Substitutions in an Antibody Fv Against a Big-1 Domain

R86 is the residue to notice first on this target: a positive charge on a strand, at the center of a site that also offers greasy side chains (I49, V83, L88, I90) and acids (E7, E47, D51). What should an antibody place against such a surface? The target is a Big-1 domain-containing protein from Pseudomonadota, and the binder is an antibody Fv, a heavy-chain and a light-chain variable domain. Every structure here is a model, and whether a substitution helps or hurts binding is a computed prediction that no experiment has confirmed.

Target sequence: MSYVSPENSKILYGSKPQVLADGTHAAVIKIRLRDHWNRPVSGRQTEIIADVPTAQITQPGPTDNEGLALAYVRSTVPGPVNVTARVLPIGQVIA

Starting design: VH: DVKLQESGGGLVQPGGSLKLSCAASGFTFSSYDMSWVRQTPEKRLEWVAYIHYSGAFTYYPDTVKGRFTISRDNAKNTLYLQMNSLKEDTAMYYCARHGRSLGETIGMDVWGAGTTVTVSS VL: DIQMTQSPSSLSASLGGKVTITCKASQDVYKYVAWYQHKPGKGPRLLIHYASKLQPGIPSRFSGSGSGRDYSFSISNLEPEDIATYYCLQNNELLTFGGGTKLEIK

Here is the predicted structure of the unmutated complex.
Amino acid sequence: MSYVSPENSKILYGSKPQVLADGTHAAVIKIRLRDHWNRPVSGRQTEIIADVPTAQITQPGPTDNEGLALAYVRSTVPGPVNVTARVLPIGQVIA
Amino acid sequence: DVKLQESGGGLVQPGGSLKLSCAASGFTFSSYDMSWVRQTPEKRLEWVAYIHYSGAFTYYPDTVKGRFTISRDNAKNTLYLQMNSLKEDTAMYYCARHGRSLGETIGMDVWGAGTTVTVSS
Amino acid sequence: DIQMTQSPSSLSASLGGKVTITCKASQDVYKYVAWYQHKPGKGPRLLIHYASKLQPGIPSRFSGSGSGRDYSFSISNLEPEDIATYYCLQNNELLTFGGGTKLEIK
């Protein structure tokens, strides 16, 4: 059983998040989970949490064999949206 | 006032079953992850089940996996623990709410007073 | 599973004094450690999360610190209501409690 390392895991993408406030276009969020030995952690569920309640989030599936998962965020309200990821069940936070 | 109230404890024979309930009030139950934690006669605390606020994800330690089932009814503000094939499970059982804060892992910030389960022949 | 080794198992101290309790994890838990107070007849009470962050409403005489595998919890200026059993919890991967420390005031 591989344990997730919050220090070796991160939100990959570069989209800090330029979300158009049209409710239709989504910013893509890519999550990478790694263990203490920097190996991919597959099959793990995360949850994306936005700092504004108006953000509409399409949650990712479990991480793939490379430790990767995709999520999407949309908004109908102008302004910055910041997201974090937590690893289920307990909620180790990945920035 | 935020409150959790467990019920359904009692005396049960080995191999038997019991279902615990936890009534929540004073907060938006459907927004919070929940757990069951037990205190053994040796005074050790042991986590036994976790459920996501949506009900979609559950997790268990190996000691109870396959025997215990956590569930929730968000319309009734109630958490459940179905316990089957009871054996070395005598304990005080607590329901607990996981705290929720953006970017933080709070831990279990609200607990009930517990309900006692005794497994004896 | 991650083990939490809590020391000491019991403590006796004087009013107004200071005590320190430690927990050592079997592996790095990245500061995902909480500290609980437990009194008979009540549910546990969360005091500290993320190693050192004091919960709202908890007096500042409670404190926590640590990183990696090594975590400490202290109570200063001991008061009679501090008589309780104290537990660490790691919540990095699943949930594992330490064995507890029973505190008595002499």

Residues are numbered sequentially along each chain. In the starting model, heavy-chain D33 forms a salt bridge with R86, heavy-chain Y50, H52, F57 and Y59 lie along E47, L88 and P89, and the light chain covers the target's Y3 to E7 and Q92. Each mutant below is built from the best design so far.

1. Problem: Light-chain N92, in CDR-L3, hydrogen-bonds to Q92 of the target and packs against it. What does the substitution N92R do?
Solution: It is expected to help, and R92 is carried forward. The arginine still packs on Q92, its backbone now hydrogen-bonds to that residue, and its side chain reaches the backbone of V4. Neighboring light-chain E93 also gains a hydrogen bond to Q92. The added hydrogen bonds accompany the gain, but do not prove its cause.

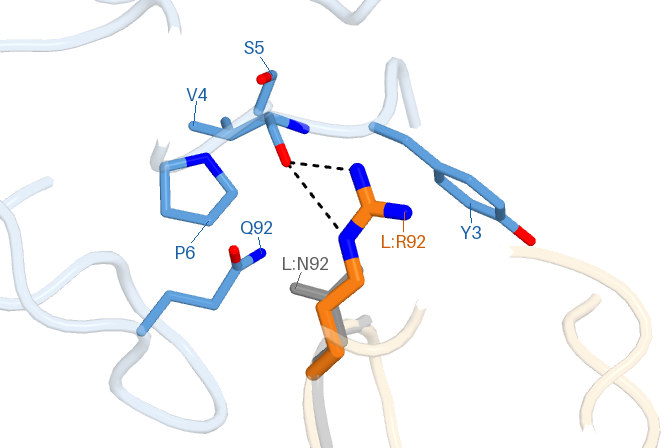
Light-chain N92R, with the old side chain in gray, the new one in orange and target residues Y3, V4, S5, P6 and Q92 in blue. Here and below, any dashes link polar atoms that lie close in one sampled model; some don't hold up in repeat predictions, and the text doesn't count them.

2. Problem: Heavy-chain H52 (CDR-H2) hydrogen-bonds to E47 and packs on L88. Light-chain E93 (CDR-L3) pairs with R44, contacts Y3 and hydrogen-bonds to V4's backbone and to Q92. What if they become H52Y/E93I?
Solution: A large predicted loss follows, and neither substitution is kept. The model finds no placement of this mutant that can be trusted, so its new contacts cannot be read. Isoleucine cannot carry glutamate's charge to R44, which may contribute, but the two changes are not separated here.

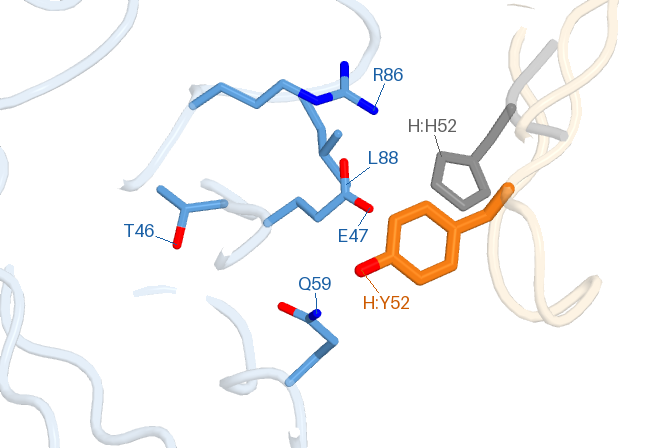
Heavy-chain H52Y, drawn with target residues T46, E47, Q59, R86 and L88.

3. Problem: Now light-chain E93 changes alone. Can an aromatic ring replace the acid, as E93Y?
Solution: The mutant underperforms in silico, so E93 stays. Y93 touches M1, Y3, R44 and P89, a broad set of neighbors, yet the salt bridge to R44 and the hydrogen bonds to V4 and Q92 are gone, as is the backbone hydrogen bond from light-chain R92 to Q92. Losing a negative charge opposite R44 is a likely reason.

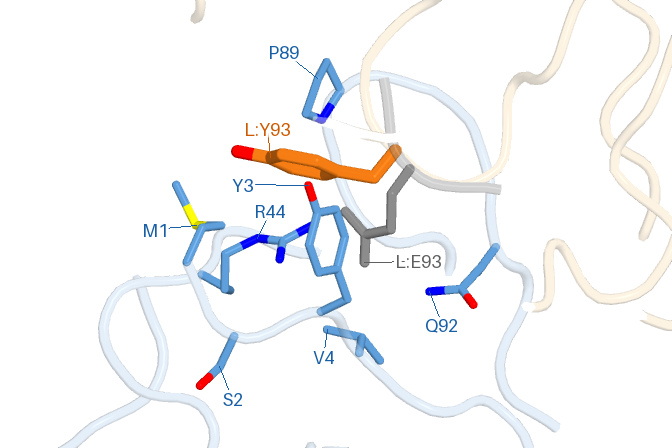
Light-chain E93Y, drawn with target residues M1, S2, Y3, V4, R44, P89 and Q92.

4. Problem: Heavy-chain L102, in CDR-H3, packs on I49 and D51. What does a larger, aromatic side chain do there, as L102F?
Solution: This mutant outperforms the best design so far in silico and replaces it. F102 keeps both old contacts and adds A50, N82, V83 and T84. The larger nonpolar surface probably suits this partly greasy patch better.

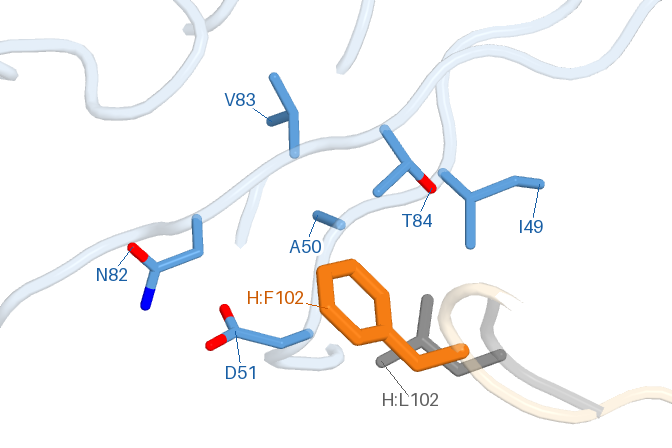
Heavy-chain L102F, drawn with target residues I49, A50, D51, N82, V83 and T84.

5. Problem: Heavy-chain Y59, in CDR-H2, rests on L88 and P89. How much of that ring is needed, if the substitution is Y59V?
Solution: Little changes: the prediction is about level, and Y59 is retained. V59 still packs on P89 but gives up L88, and light-chain L94 loses its own contact with P89. Valine's remaining nonpolar contact may be enough to hold the prediction steady.

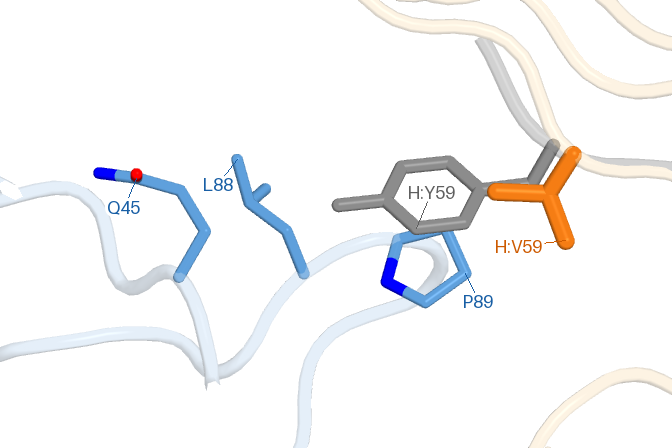
Heavy-chain Y59V, drawn with target residues Q45, L88 and P89.

6. Problem: Heavy-chain F57, also in CDR-H2, packs on Q45 and L88. Does the smaller F57L serve as well?
Solution: It is predicted to bind about equally well, and F57 remains. L57 has only a slight touch on L88 and none on Q45. The phenylalanine's wider contact therefore seems to count for little in the prediction.

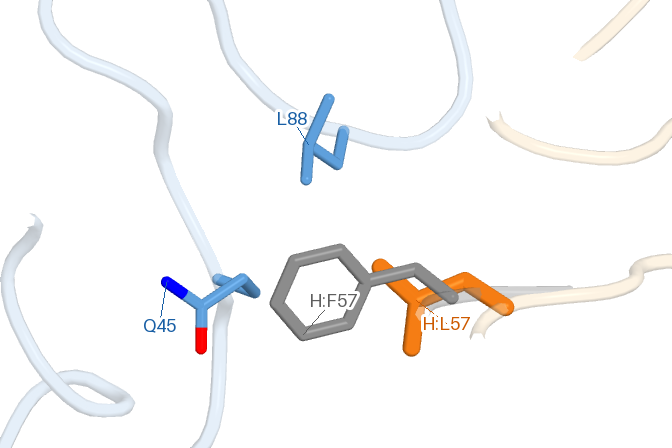
Heavy-chain F57L, drawn with target residues Q45 and L88.

7. Problem: What happens when heavy-chain F102 returns to leucine while light-chain R92 becomes leucine too, as F102L/R92L?
Solution: The pair is expected to hurt, and both substitutions are dropped. L102 shrinks back to I49 and D51. L92 packs on P6 and Q92 and keeps the backbone hydrogen bond to Q92, but loses the side-chain one to V4's backbone. The smaller contact at heavy-chain 102 may matter, though the pair cannot assign blame.

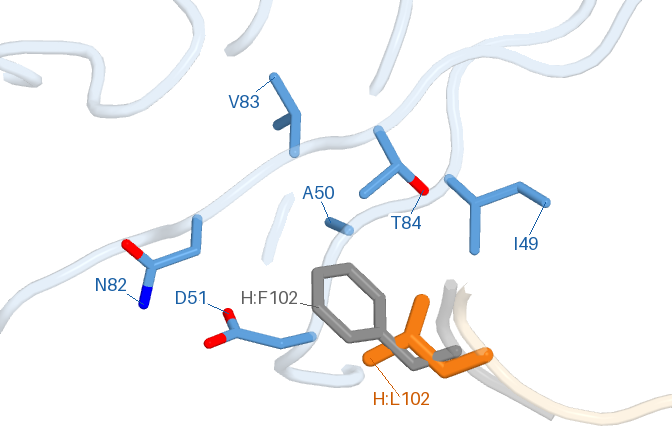
Heavy-chain F102L, drawn with target residues I49, A50, D51, N82, V83 and T84.

8. Problem: Light-chain Y30, in CDR-L1, packs on P6 and E7. What if it is traded for an acid, Y30D?
Solution: A large predicted loss results, and Y30 stays. D30 just grazes P6, although light-chain Q27 picks up a hydrogen bond to Y3. Putting a negative charge near E7, in place of a ring, is a plausible reason.

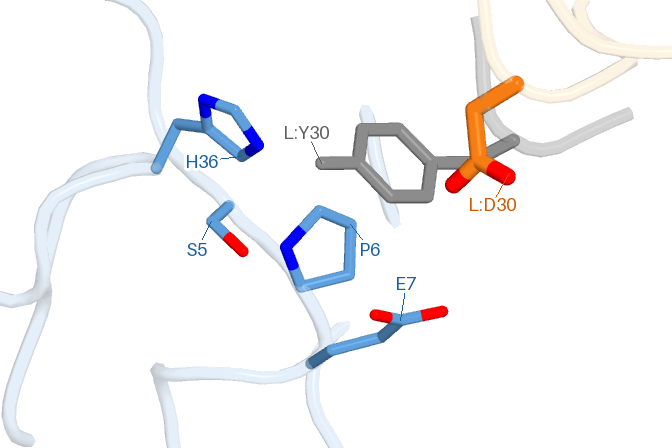
Light-chain Y30D, drawn with target residues S5, P6, E7 and H36.

9. Problem: Heavy-chain D33 (CDR-H1) holds the salt bridge to R86, and light-chain Y30 packs on P6 and E7. What does D33G/Y30H do to the two ends of the interface?
Solution: The double mutant falls far behind in silico and is set aside. G33 makes no lasting contact with the target, so R86 loses its partner. H30 keeps P6 and hydrogen-bonds to E7, while heavy-chain Y53 swaps its hydrogen bond from E47 to Q59. The lost charge pair is a natural suspect, but the substitutions were not tested apart here.

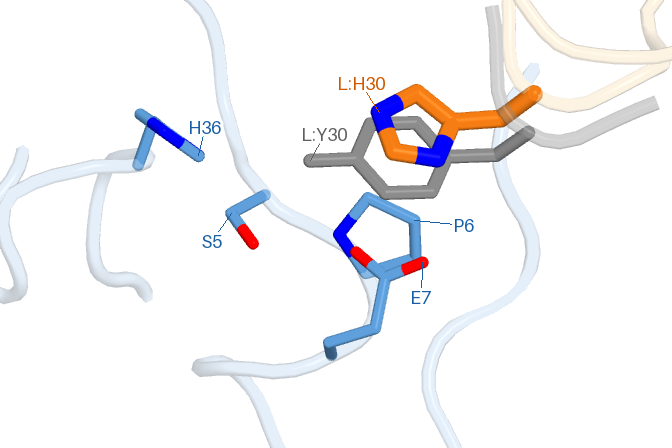
Light-chain Y30H, drawn with target residues S5, P6, E7 and H36.

10. Problem: Light-chain R92 hydrogen-bonds to V4 and Q92. Is its length needed, or will a short polar side chain do, as in R92S?
Solution: The two are predicted to be about equal, and R92 remains. S92 keeps one hydrogen bond to Q92 but loses the reach to V4. Light-chain Y30 adds contact with S5, while light-chain D28 now sits near the like-charged E7. Arginine's extra contacts thus appear not to be essential, and a small polar residue may suffice.

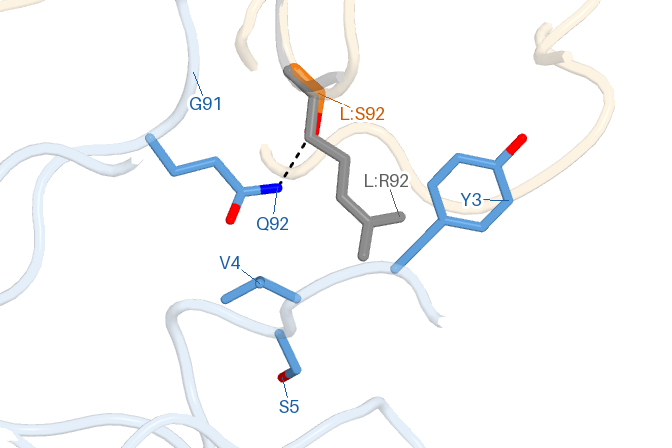
Light-chain R92S, drawn with target residues Y3, V4, S5, G91 and Q92.

11. Problem: Heavy-chain Y59 is tested again, with a longer aliphatic side chain than valine: Y59L. What follows?
Solution: A predicted loss, so Y59 stays. L59 packs on P89 and I90 but leaves L88. Elsewhere, heavy-chain F57 loses Q45, light-chain D1 loses its backbone hydrogen bond to Y3, and light-chain L94 loses P89. These scattered losses may explain the result; greasiness alone does not, since valine came out level.

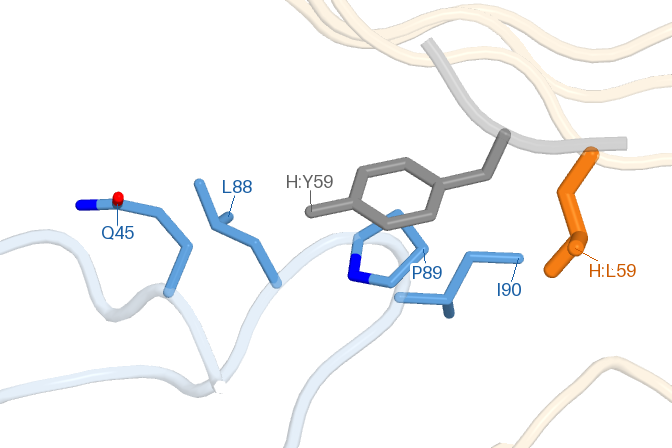
Heavy-chain Y59L, drawn with target residues Q45, L88, P89 and I90.

12. Problem: Heavy-chain F102 covers I49, A50, D51, N82, V83 and T84. What if it becomes polar, as F102N?
Solution: The predicted loss is large, and F102 is kept. N102 holds no steady contact with the target, and light-chain L94's new contact with M1 is small compensation. A short polar side chain probably cannot replace the ring's nonpolar contact.

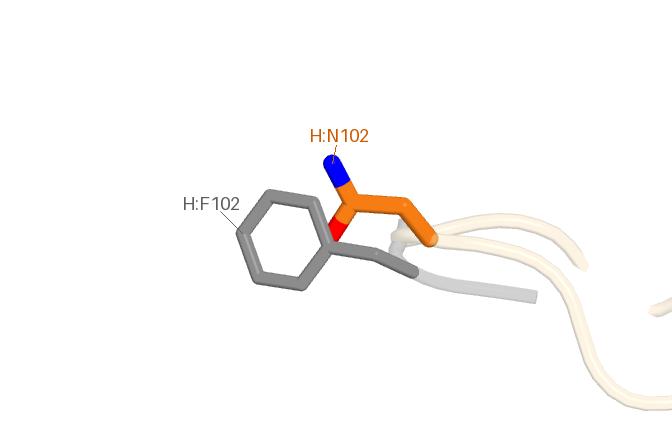
Heavy-chain F102N, with the old binder laid onto the new pose and no target residue close enough to be drawn.

13. Problem: Light-chain Y30 has faced an acid and a histidine. What does a purely greasy side chain do, as Y30L?
Solution: The mutant underperforms, and Y30 remains. L30 still packs on P6 but no longer on E7. Leucine has neither tyrosine's ring nor its hydroxyl, which probably leaves this mixed surface less well covered.

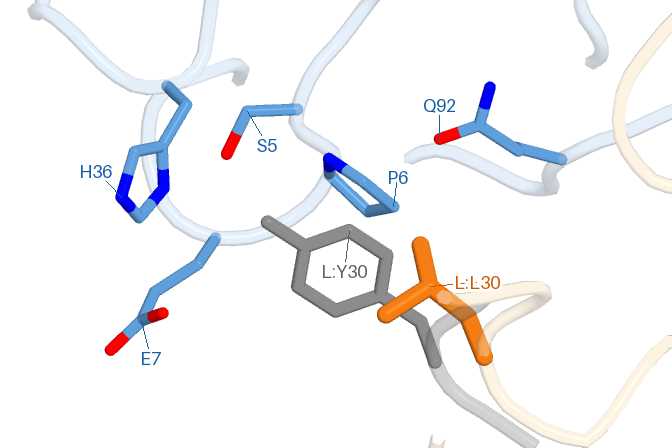
Light-chain Y30L, drawn with target residues S5, P6, E7, H36 and Q92.

14. Problem: Heavy-chain G107 (CDR-H3) has no steady contact with the target, and light-chain Q27 (CDR-L1) packs on Y3. What does G107P/Q27I change?
Solution: Together they are expected to help, and both are carried forward. P107 only brushes I90, and I27 still packs on Y3. Heavy-chain T105 gains R86 and I90, yet heavy-chain Y50, H52 and Y53 each lose a contact, and heavy-chain D33 now sits near the like-charged E47. The contacts do not clearly explain the gain, nor which substitution earns it.

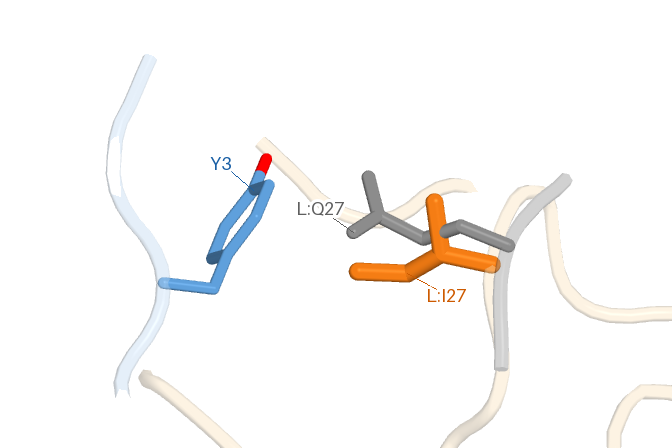
Light-chain Q27I, drawn with target residue Y3.

15. Problem: Heavy-chain P107 barely meets I90, while light-chain L95 (CDR-L3) packs on it. What does P107I/L95Y do?
Solution: It is predicted to be far worse, and neither substitution is kept. I107 makes no steady contact. Y95 stays on I90 and adds a hydrogen bond to P89's backbone; heavy-chain H52 and Y53 regain contacts with L88 and E47, but heavy-chain H98 loses I90 and T105 loses R86. This mixed ledger does not account for so large a drop.

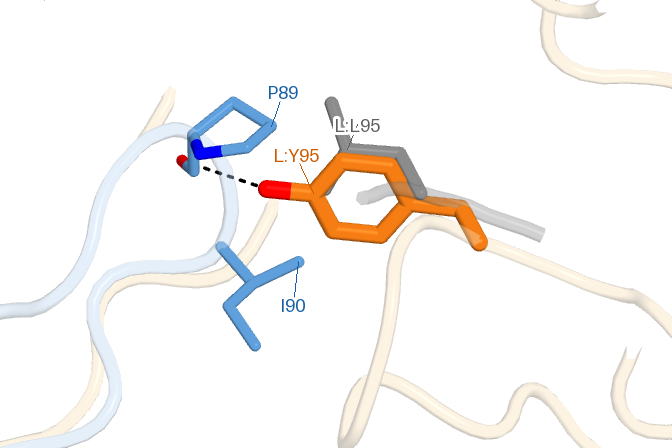
Light-chain L95Y, drawn with target residues P89 and I90.

16. Problem: Heavy-chain Y59 packs on L88 and P89. Can that spot take a charge, as Y59D?
Solution: The substitution is expected to hurt, and Y59 stays. D59 scarcely reaches P89 and misses L88. A charged side chain probably fits poorly against these two nonpolar residues.

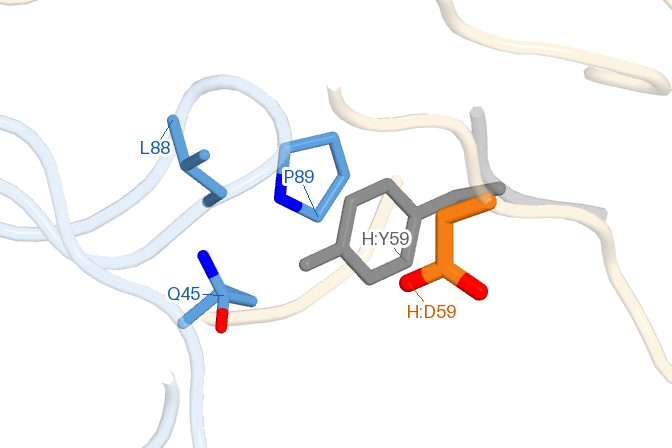
Heavy-chain Y59D, drawn with target residues Q45, L88 and P89.

The overall best design is therefore the one from mutant 14. It differs from the start by heavy-chain L102F and G107P and light-chain N92R and Q27I, and is predicted to bind far better than the starting design.

Final design: VH: DVKLQESGGGLVQPGGSLKLSCAASGFTFSSYDMSWVRQTPEKRLEWVAYIHYSGAFTYYPDTVKGRFTISRDNAKNTLYLQMNSLKEDTAMYYCARHGRSFGETIPMDVWGAGTTVTVSS VL: DIQMTQSPSSLSASLGGKVTITCKASIDVYKYVAWYQHKPGKGPRLLIHYASKLQPGIPSRFSGSGSGRDYSFSISNLEPEDIATYYCLQNRELLTFGGGTKLEIK

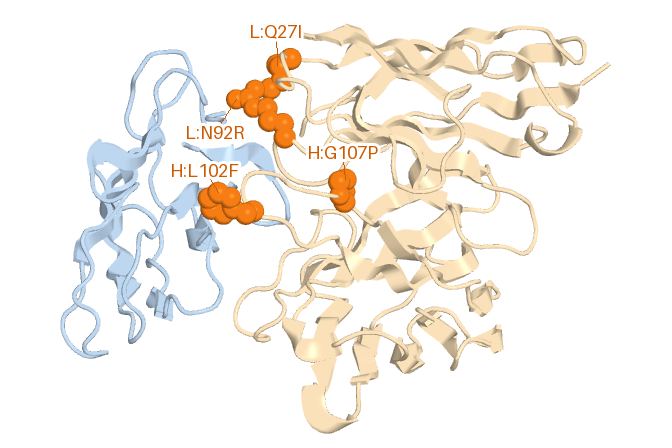
The whole final complex, with the target in pale blue, the binder in pale orange and the side chains that differ from the start as orange spheres.

What does this target want from a binder? The predictions favor a large aromatic at heavy-chain 102, over I49, A50 and V83; asparagine there is strongly disfavored. They favor tyrosine at light-chain 30, beside P6 and E7, over aspartate or leucine; histidine was tried only in a losing pair. Light-chain 93 should keep its acid facing R44. An acid at heavy-chain 33 looks right for R86, though its removal was tested only alongside another change. At heavy-chain 59, tyrosine or valine serves, while leucine and aspartate are disfavored; heavy-chain 57 accepts phenylalanine or leucine. Light-chain 92 does well with arginine or serine, both polar, and leucine there appeared only in a losing pair. Proline at heavy-chain 107 and isoleucine at light-chain 27 are favored together, with their shares unknown. Above all, avoid placing acids near E7 or against L88 and P89, and avoid trading away the nonpolar contact at heavy-chain 102.